# Mutating a minibinder against the KEOPS complex Pcc1-like subunit

The starting design was a 68-residue helical minibinder that laid its second and third helices against the KEOPS complex Pcc1-like subunit. Every structure here was computed, and every verdict on binding came from a prediction about the interface, not a measurement.

Target sequence: MTEIAVEYAAGNRLRSEAETARRLIDAYLGDRPDVDRVTLSPSGESVFCVSVEGDRIWCTDTREWIDSMEAVTAARRRLSELS

Starting binder: NFPYTVEELRRMARELAEKVSGKNRSLYERLQYSLMILEGVESTGDSRKSRELFSYAYRYLARIRRAI

Predicted structure:
């Protein structure tokens, strides 16, 4: 059973983008039998990342378009590696 | 407000991918992502998740189309 988390720099700027990513990941991967939950994780660091089992497998530069499908694709690939 | 169905969005994504193939790798890859989203719309058994995916697919393709 695997936890997927969206880690993002705490504050109002990125919360909406992080929730969009979380919902997209949940819609695409959340029903898999190997996924326990998809959560948000506010961070004191200036980051926007997706973590699988605490390992950051995808991070992006928040000054440009945050493409949540890149996040979904990275998470899906890691889940395939773990199964 | 938007004039498209899932099938029309799929056709648009494929036509745009052909247009940028070999010319813009980043846009080509994002058009492949849009096809993945549209597959999810059809395969998801939860109607709320399906609507969320459709709404995202529409906006995602609109953003790509503006970039072409």
């Amino acid at each position: 059973m695997t936890e997927i988390a969206v880690e993002y720099a705490a504050g109002n700027r990125l919360r909406s983008e992080a929730e969009t990513a979380r919902r997209l990941i949940d819609a695409y991967l959340g029903d898999r039998p190997d996924v326990d939950r998809v959560t948000l994780s506010p961070s004191g660091e200036s980051v926007f990342c997706v973590s699988v089992e605490g390992d950051r497998i995808w991070c992006t530069d928040t000054r440009e378009w945050i493409d949540s499908m890149e996040a979904v694709t990275a998470a899906r690939r890691r889940l395939s590696e773990l199964s | 407000n938007f004039p498209y169905t899932v099938e029309e969005l799929r056709r648009m994504a494929r036509e745009l991918a052909e247009k940028v193939s070999g010319k813009n790798r980043s846009l080509y890859e994002r058009l492949q992502y849009s096809l993945m989203i549209l597959e999810g719309v059809e395969s998801t058994g939860d109607s709320r998740k399906s609507r969320e995916l459709f709404s995202y697919a529409y906006r995602y393709l609109a953003r790509i189309r503006r970039a072409i």

On binder helix 2, Arg30 lay against target Trp65 and formed salt bridges with Asp67 and Glu70, while the binder's Tyr33, Met36 and Ile37 gathered around target Met69. On helix 3, Lys49 paired with target Asp26 and Asp31, Leu53 rested on target Ala27 and Tyr28, and Tyr56 covered target Thr20 and Leu24. Binder Tyr60 and Arg63 both met target Trp65.

## R30K/M36E

The double mutation R30K/M36E was predicted to boost binding, and this design became the parent. Binder Lys30 kept the salt bridges to target Asp67 and Glu70. Binder Glu36 gave up methionine's contact with target Met69, but leaned on Tyr28 and paired with Arg76. Elsewhere, binder Tyr56 gained a hydrogen bond to the backbone of target Ser68. The added charge pair plausibly helped, though this design alone could not apportion the credit.

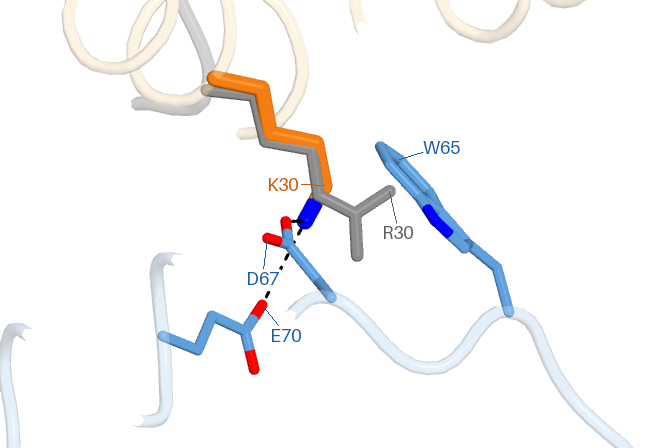
R30K, with the old side chain gray, the new one orange, and target Trp65, Asp67 and Glu70 blue. In every panel, a dashed line is a polar contact in that particular model; the text follows the consensus of the predictions, so the two can differ.

## K30E/Y56L

With K30E/Y56L, the design was expected to be a much weaker binder and was dropped. It had no reliable placement on the target. Glutamate at binder position 30 would face the acidic target residues Asp67 and Glu70, and binder Leu56 could not supply tyrosine's hydrogen bond to target Ser68. Either change, or both, could have been responsible.

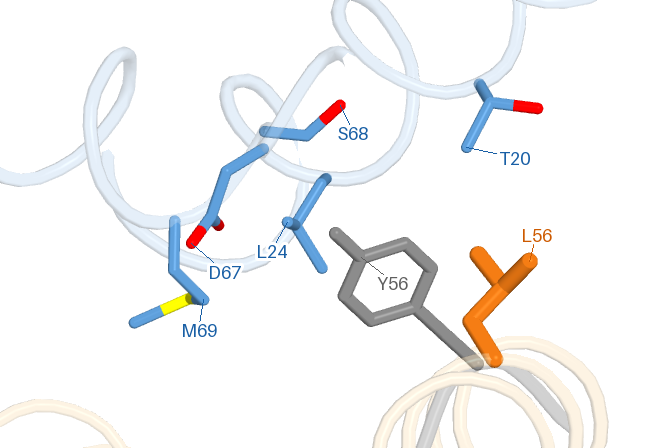
Y56L laid onto the parent's pose, with target Thr20, Leu24 and Ser68.

## G40A

G40A was predicted to boost binding and was carried forward. The glycine in binder helix 2 had made no consistent contact, whereas alanine reached target Tyr28. Its methyl group probably filled a small space beside the ring, and alanine's greater preference for helices may also have contributed.

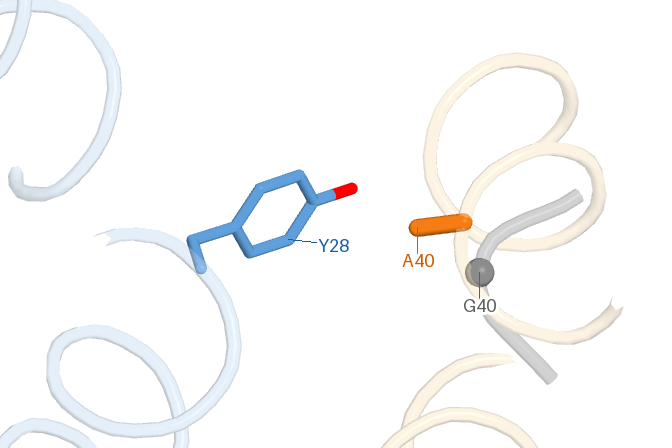
G40A beside target Tyr28.

## I37V

Predicted binding diminished sharply with I37V, so the parent kept isoleucine. Binder Val37 still touched target Tyr28 and Met69 and preserved the backbone hydrogen bond to Tyr28. Binder Ala40, however, lost touch with that ring, while binder Tyr56 picked up target Met69. The shorter side chain may have loosened the local fit, but these modest shifts did not fully explain so large a loss.

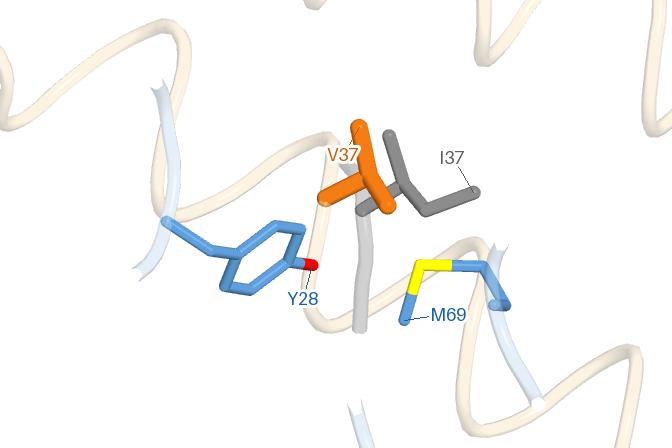
I37V with target Tyr28 and Met69.

## R59K

R59K left predicted binding essentially unchanged and was not adopted. Arg59, on binder helix 3, had only grazed target Thr20, and lysine found no lasting partner. There was apparently little to lose by exchanging positive side chains at this edge of the interface.

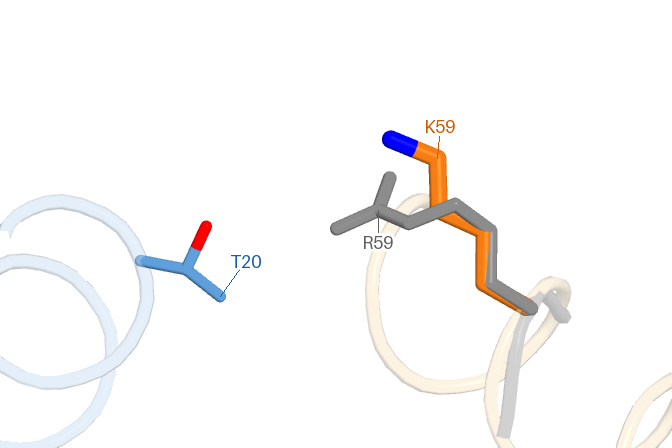
R59K near target Thr20.

## K30R

The reversion K30R was expected to give a weaker binder, and lysine stayed. Both side chains lay against target Trp65 and paired with Asp67 and Glu70, so the contacts offered no explanation. The comparison did isolate a preference for lysine in this parent, even over another positive residue.

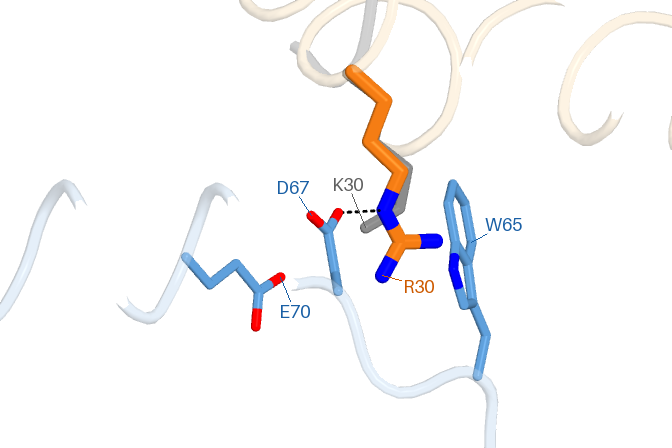
K30R with target Trp65, Asp67 and Glu70.

## R25P/E36M

Together, R25P/E36M were predicted to diminish binding, and neither was kept. Binder Met36 settled against target Tyr28 and Met69 at the cost of the salt bridge to Arg76. On helix 3, binder Glu52 gained a salt bridge to target Arg23, but binder Lys49 and Leu53 lost their packing against target Ala27 and Tyr28, respectively. Binder position 25 had no regular partner before or after, yet proline could have disturbed helix 2, so the missing Arg76 pairing was only one possible cause.

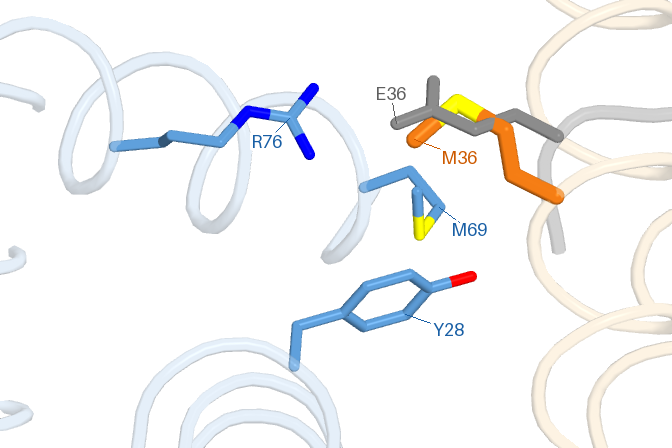
E36M with target Tyr28, Met69 and Arg76.

## I37A

I37A yielded what was expected to be a far weaker binder, and the parent stood. No dependable bound arrangement emerged. Alanine would remove most of the hydrocarbon that binder Ile37 had pressed against target Tyr28 and Met69. Taken with the valine result, this suggested that the site needed isoleucine's full reach.

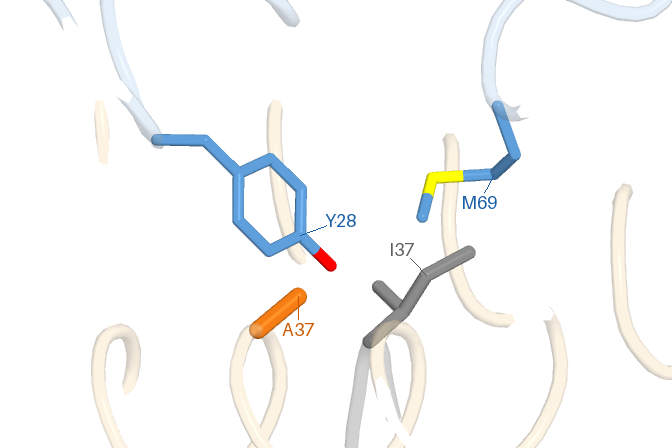
I37A with target Tyr28 and Met69.

## Y56R/R63K

Y56R/R63K was predicted to diminish binding greatly and was set aside. The design could not be positioned with confidence. In the parent, binder Tyr56 had lain across target Thr20, Leu24 and Ser68, and binder Arg63 against target Trp65. Putting a flexible, charged side chain in place of a ring on a partly nonpolar surface looked the harsher change, although the pair did not separate the effects.

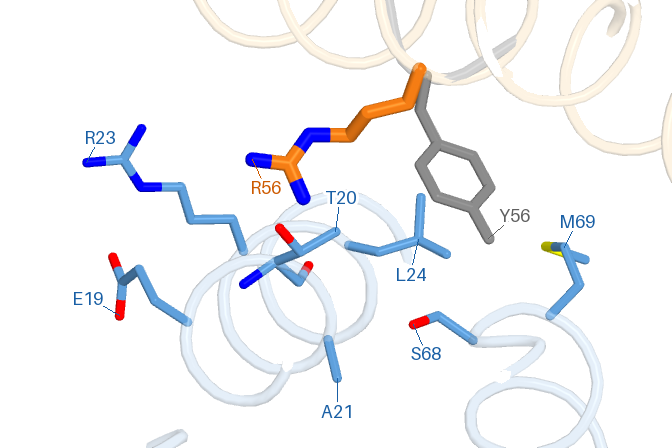
Y56R laid onto the parent's pose, with target Thr20, Arg23, Leu24 and Ser68.

## E36R/L53A

A much weaker binder was expected from E36R/L53A, which was also discarded. Its pose was too uncertain to read contacts from. Arginine at binder position 36 would replace an attraction to target Arg76 with a repulsion, while binder Ala53 would offer little of leucine's cover for target Ala27 and Tyr28. Both were plausible liabilities.

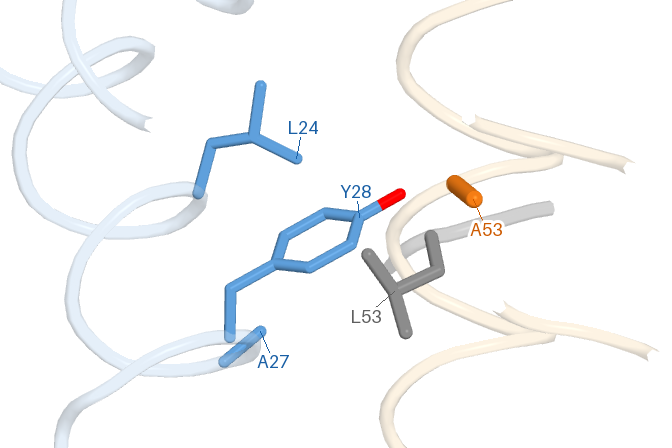
L53A with target Leu24, Ala27 and Tyr28.

## K49L

On its own, K49L was predicted to diminish binding severely, so lysine was retained. Binder Lys49 had formed salt bridges with target Asp26 and Asp31, hydrogen-bonded to the Asp26 backbone and touched Ala27. The leucine design found no convincing pose. Leucine can mimic lysine's hydrocarbon stem but not its charged tip, which this acidic patch probably required.

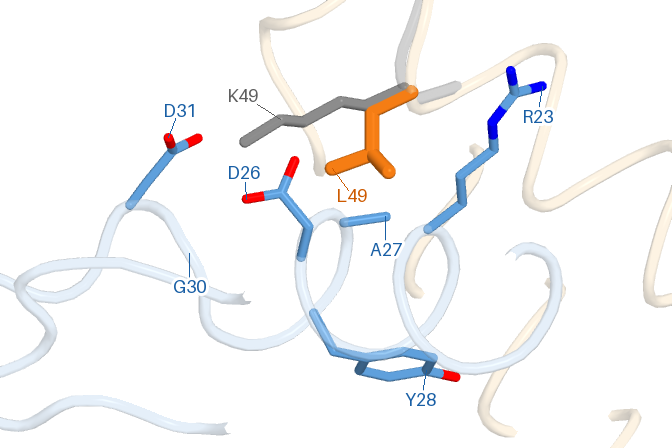
K49L laid onto the parent's pose, with target Asp26, Ala27 and Asp31.

## E52F

E52F was predicted to boost binding greatly, making this design the new parent. Glu52, on binder helix 3, had merely brushed target Arg23, whereas phenylalanine lay against both Arg23 and Leu24. Arginine's long stem and the neighboring leucine offer a nonpolar surface, and covering it likely explained the gain. The improvement came even though binder Leu53 no longer packed against target Tyr28, nor binder Tyr56 against target Ser68.

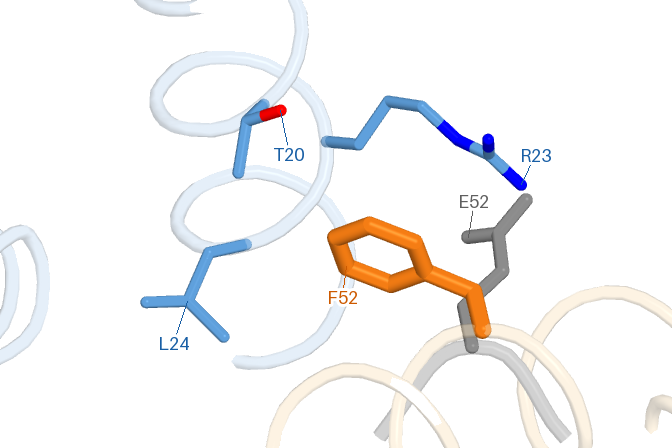
E52F with target Thr20, Arg23 and Leu24.

## F52Y

The F52Y design was expected to be a weaker binder, and phenylalanine remained. Binder Tyr52 kept the contacts with target Arg23 and Leu24 and added a hydrogen bond to the Thr20 backbone, while binder Leu53 regained target Tyr28. The contacts therefore did not account for the loss. Perhaps stripping water from the hydroxyl cost more than its new bond repaid.

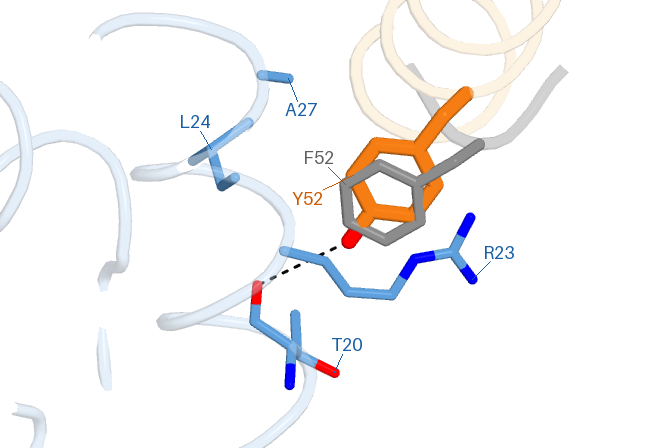
F52Y with target Thr20, Arg23, Leu24 and Ala27.

## V6L

Predicted binding held steady with V6L, which was not carried forward. The position lay on binder helix 1, where neither valine nor leucine engaged the target. Binder Lys49 picked up a salt bridge to target Asp26, as seen in earlier designs, without evident benefit.

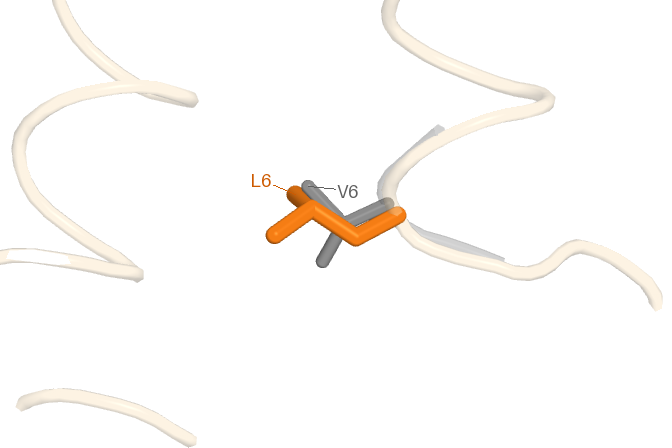
V6L, with no target residue close enough to be drawn.

## R63K

R63K made no appreciable difference to predicted binding, and the parent kept arginine. Lysine rested on target Trp65 just as arginine had, suggesting that either long, positive side chain suited the ring. Although the parent had since changed, this pointed to Y56R as the likelier cause of the loss with Y56R/R63K.

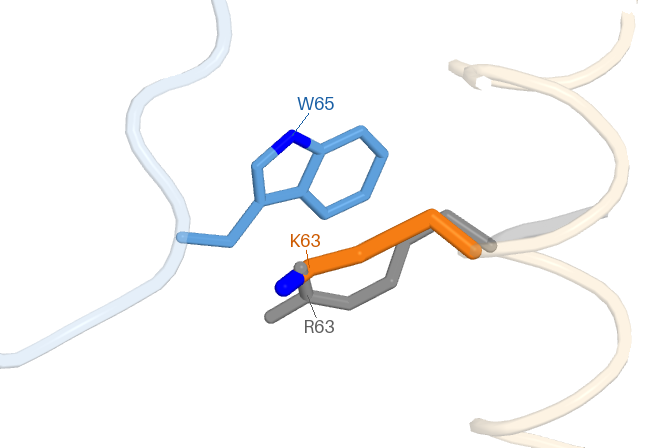
R63K beside target Trp65.

## I37Y/R63I

Combining I37Y/R63I was expected to produce a far weaker binder, so both were left behind. Binder Tyr37 reached beyond target Tyr28 and Met69 to Val72 and Arg76, but lost the backbone hydrogen bond to Tyr28. Binder Ile63 still touched target Trp65. Some packing appeared elsewhere, while binder Lys30, Tyr33 and Glu36 came away from target Trp65, Met69 and Tyr28, respectively. The bulky ring may have unseated helix 2, though a cost from R63I could not be excluded.

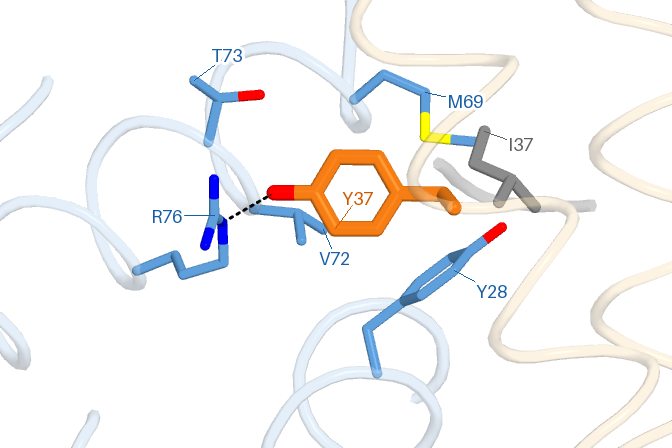
I37Y, with the old binder laid onto the new pose, among target Tyr28, Met69, Val72, Thr73 and Arg76.

## K30Y/F52K

K30Y/F52K was predicted to diminish binding steeply, leaving the parent in place. No trustworthy pose resulted. Binder Tyr30 would lack the charge to pair with target Asp67 and Glu70, and binder Lys52 would trade a well-seated ring for a positive charge beside target Arg23. Their separate contributions remained unknown.

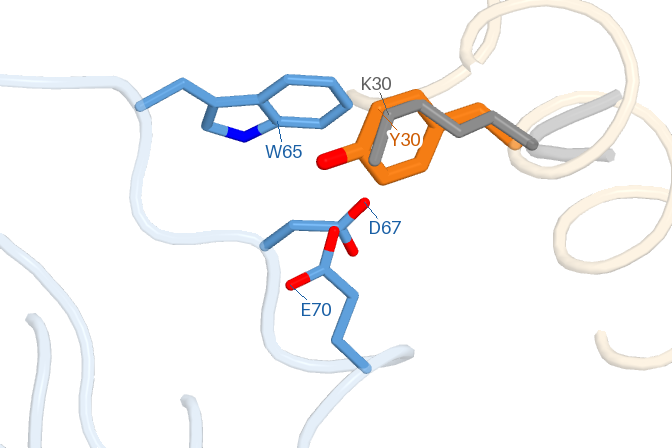
K30Y laid onto the parent's pose, with target Trp65, Asp67 and Glu70.

## R30K/M36E/G40A/E52F and what the target wants

The best design overall carried R30K/M36E/G40A/E52F. Its interface was modelled with confidence, and it was expected to be a much stronger binder than the starting design.

Final binder: NFPYTVEELRRMARELAEKVSGKNRSLYEKLQYSLEILEAVESTGDSRKSRFLFSYAYRYLARIRRAI

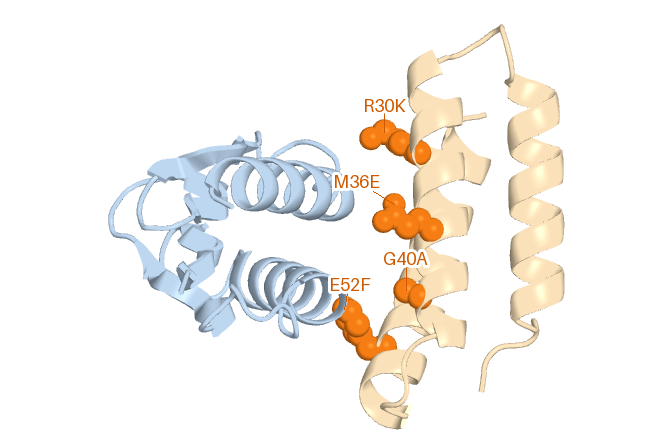
The final complex, with the target pale blue, the binder pale orange and the side chains that differ from the start as orange spheres.

The predictions favored a closely fitted nonpolar center. On the binder, that meant isoleucine at 37 against target Met69 and Tyr28, alanine over glycine at 40, and phenylalanine at 52 across target Arg23 and Leu24. Binder Tyr56 covered target Thr20 and Leu24 and bonded to the Ser68 backbone, and binder Leu53 met target Ala27, though both were only replaced in double mutants. Binder Tyr33 on target Met69, Tyr60 on target Trp65, Asp67 and Met69, and Ile64 on target Trp65 completed the surface but were never varied.

Around that center, the predictions favored complementary charges: binder Lys30 for target Asp67 and Glu70, binder Lys49 for the acidic patch at target Asp31, and probably binder Glu36 for target Arg76. Conservative swaps at binder positions 6, 59 and 63 were tolerated. The changes to avoid were shrinking Ile37, making position 49 nonpolar, and substituting even the close relatives arginine at 30 or tyrosine at 52. Double mutants also cautioned, less directly, against reversed charges at 30 or 36, a bulky ring at 37, proline in helix 2 and the loss of Tyr56.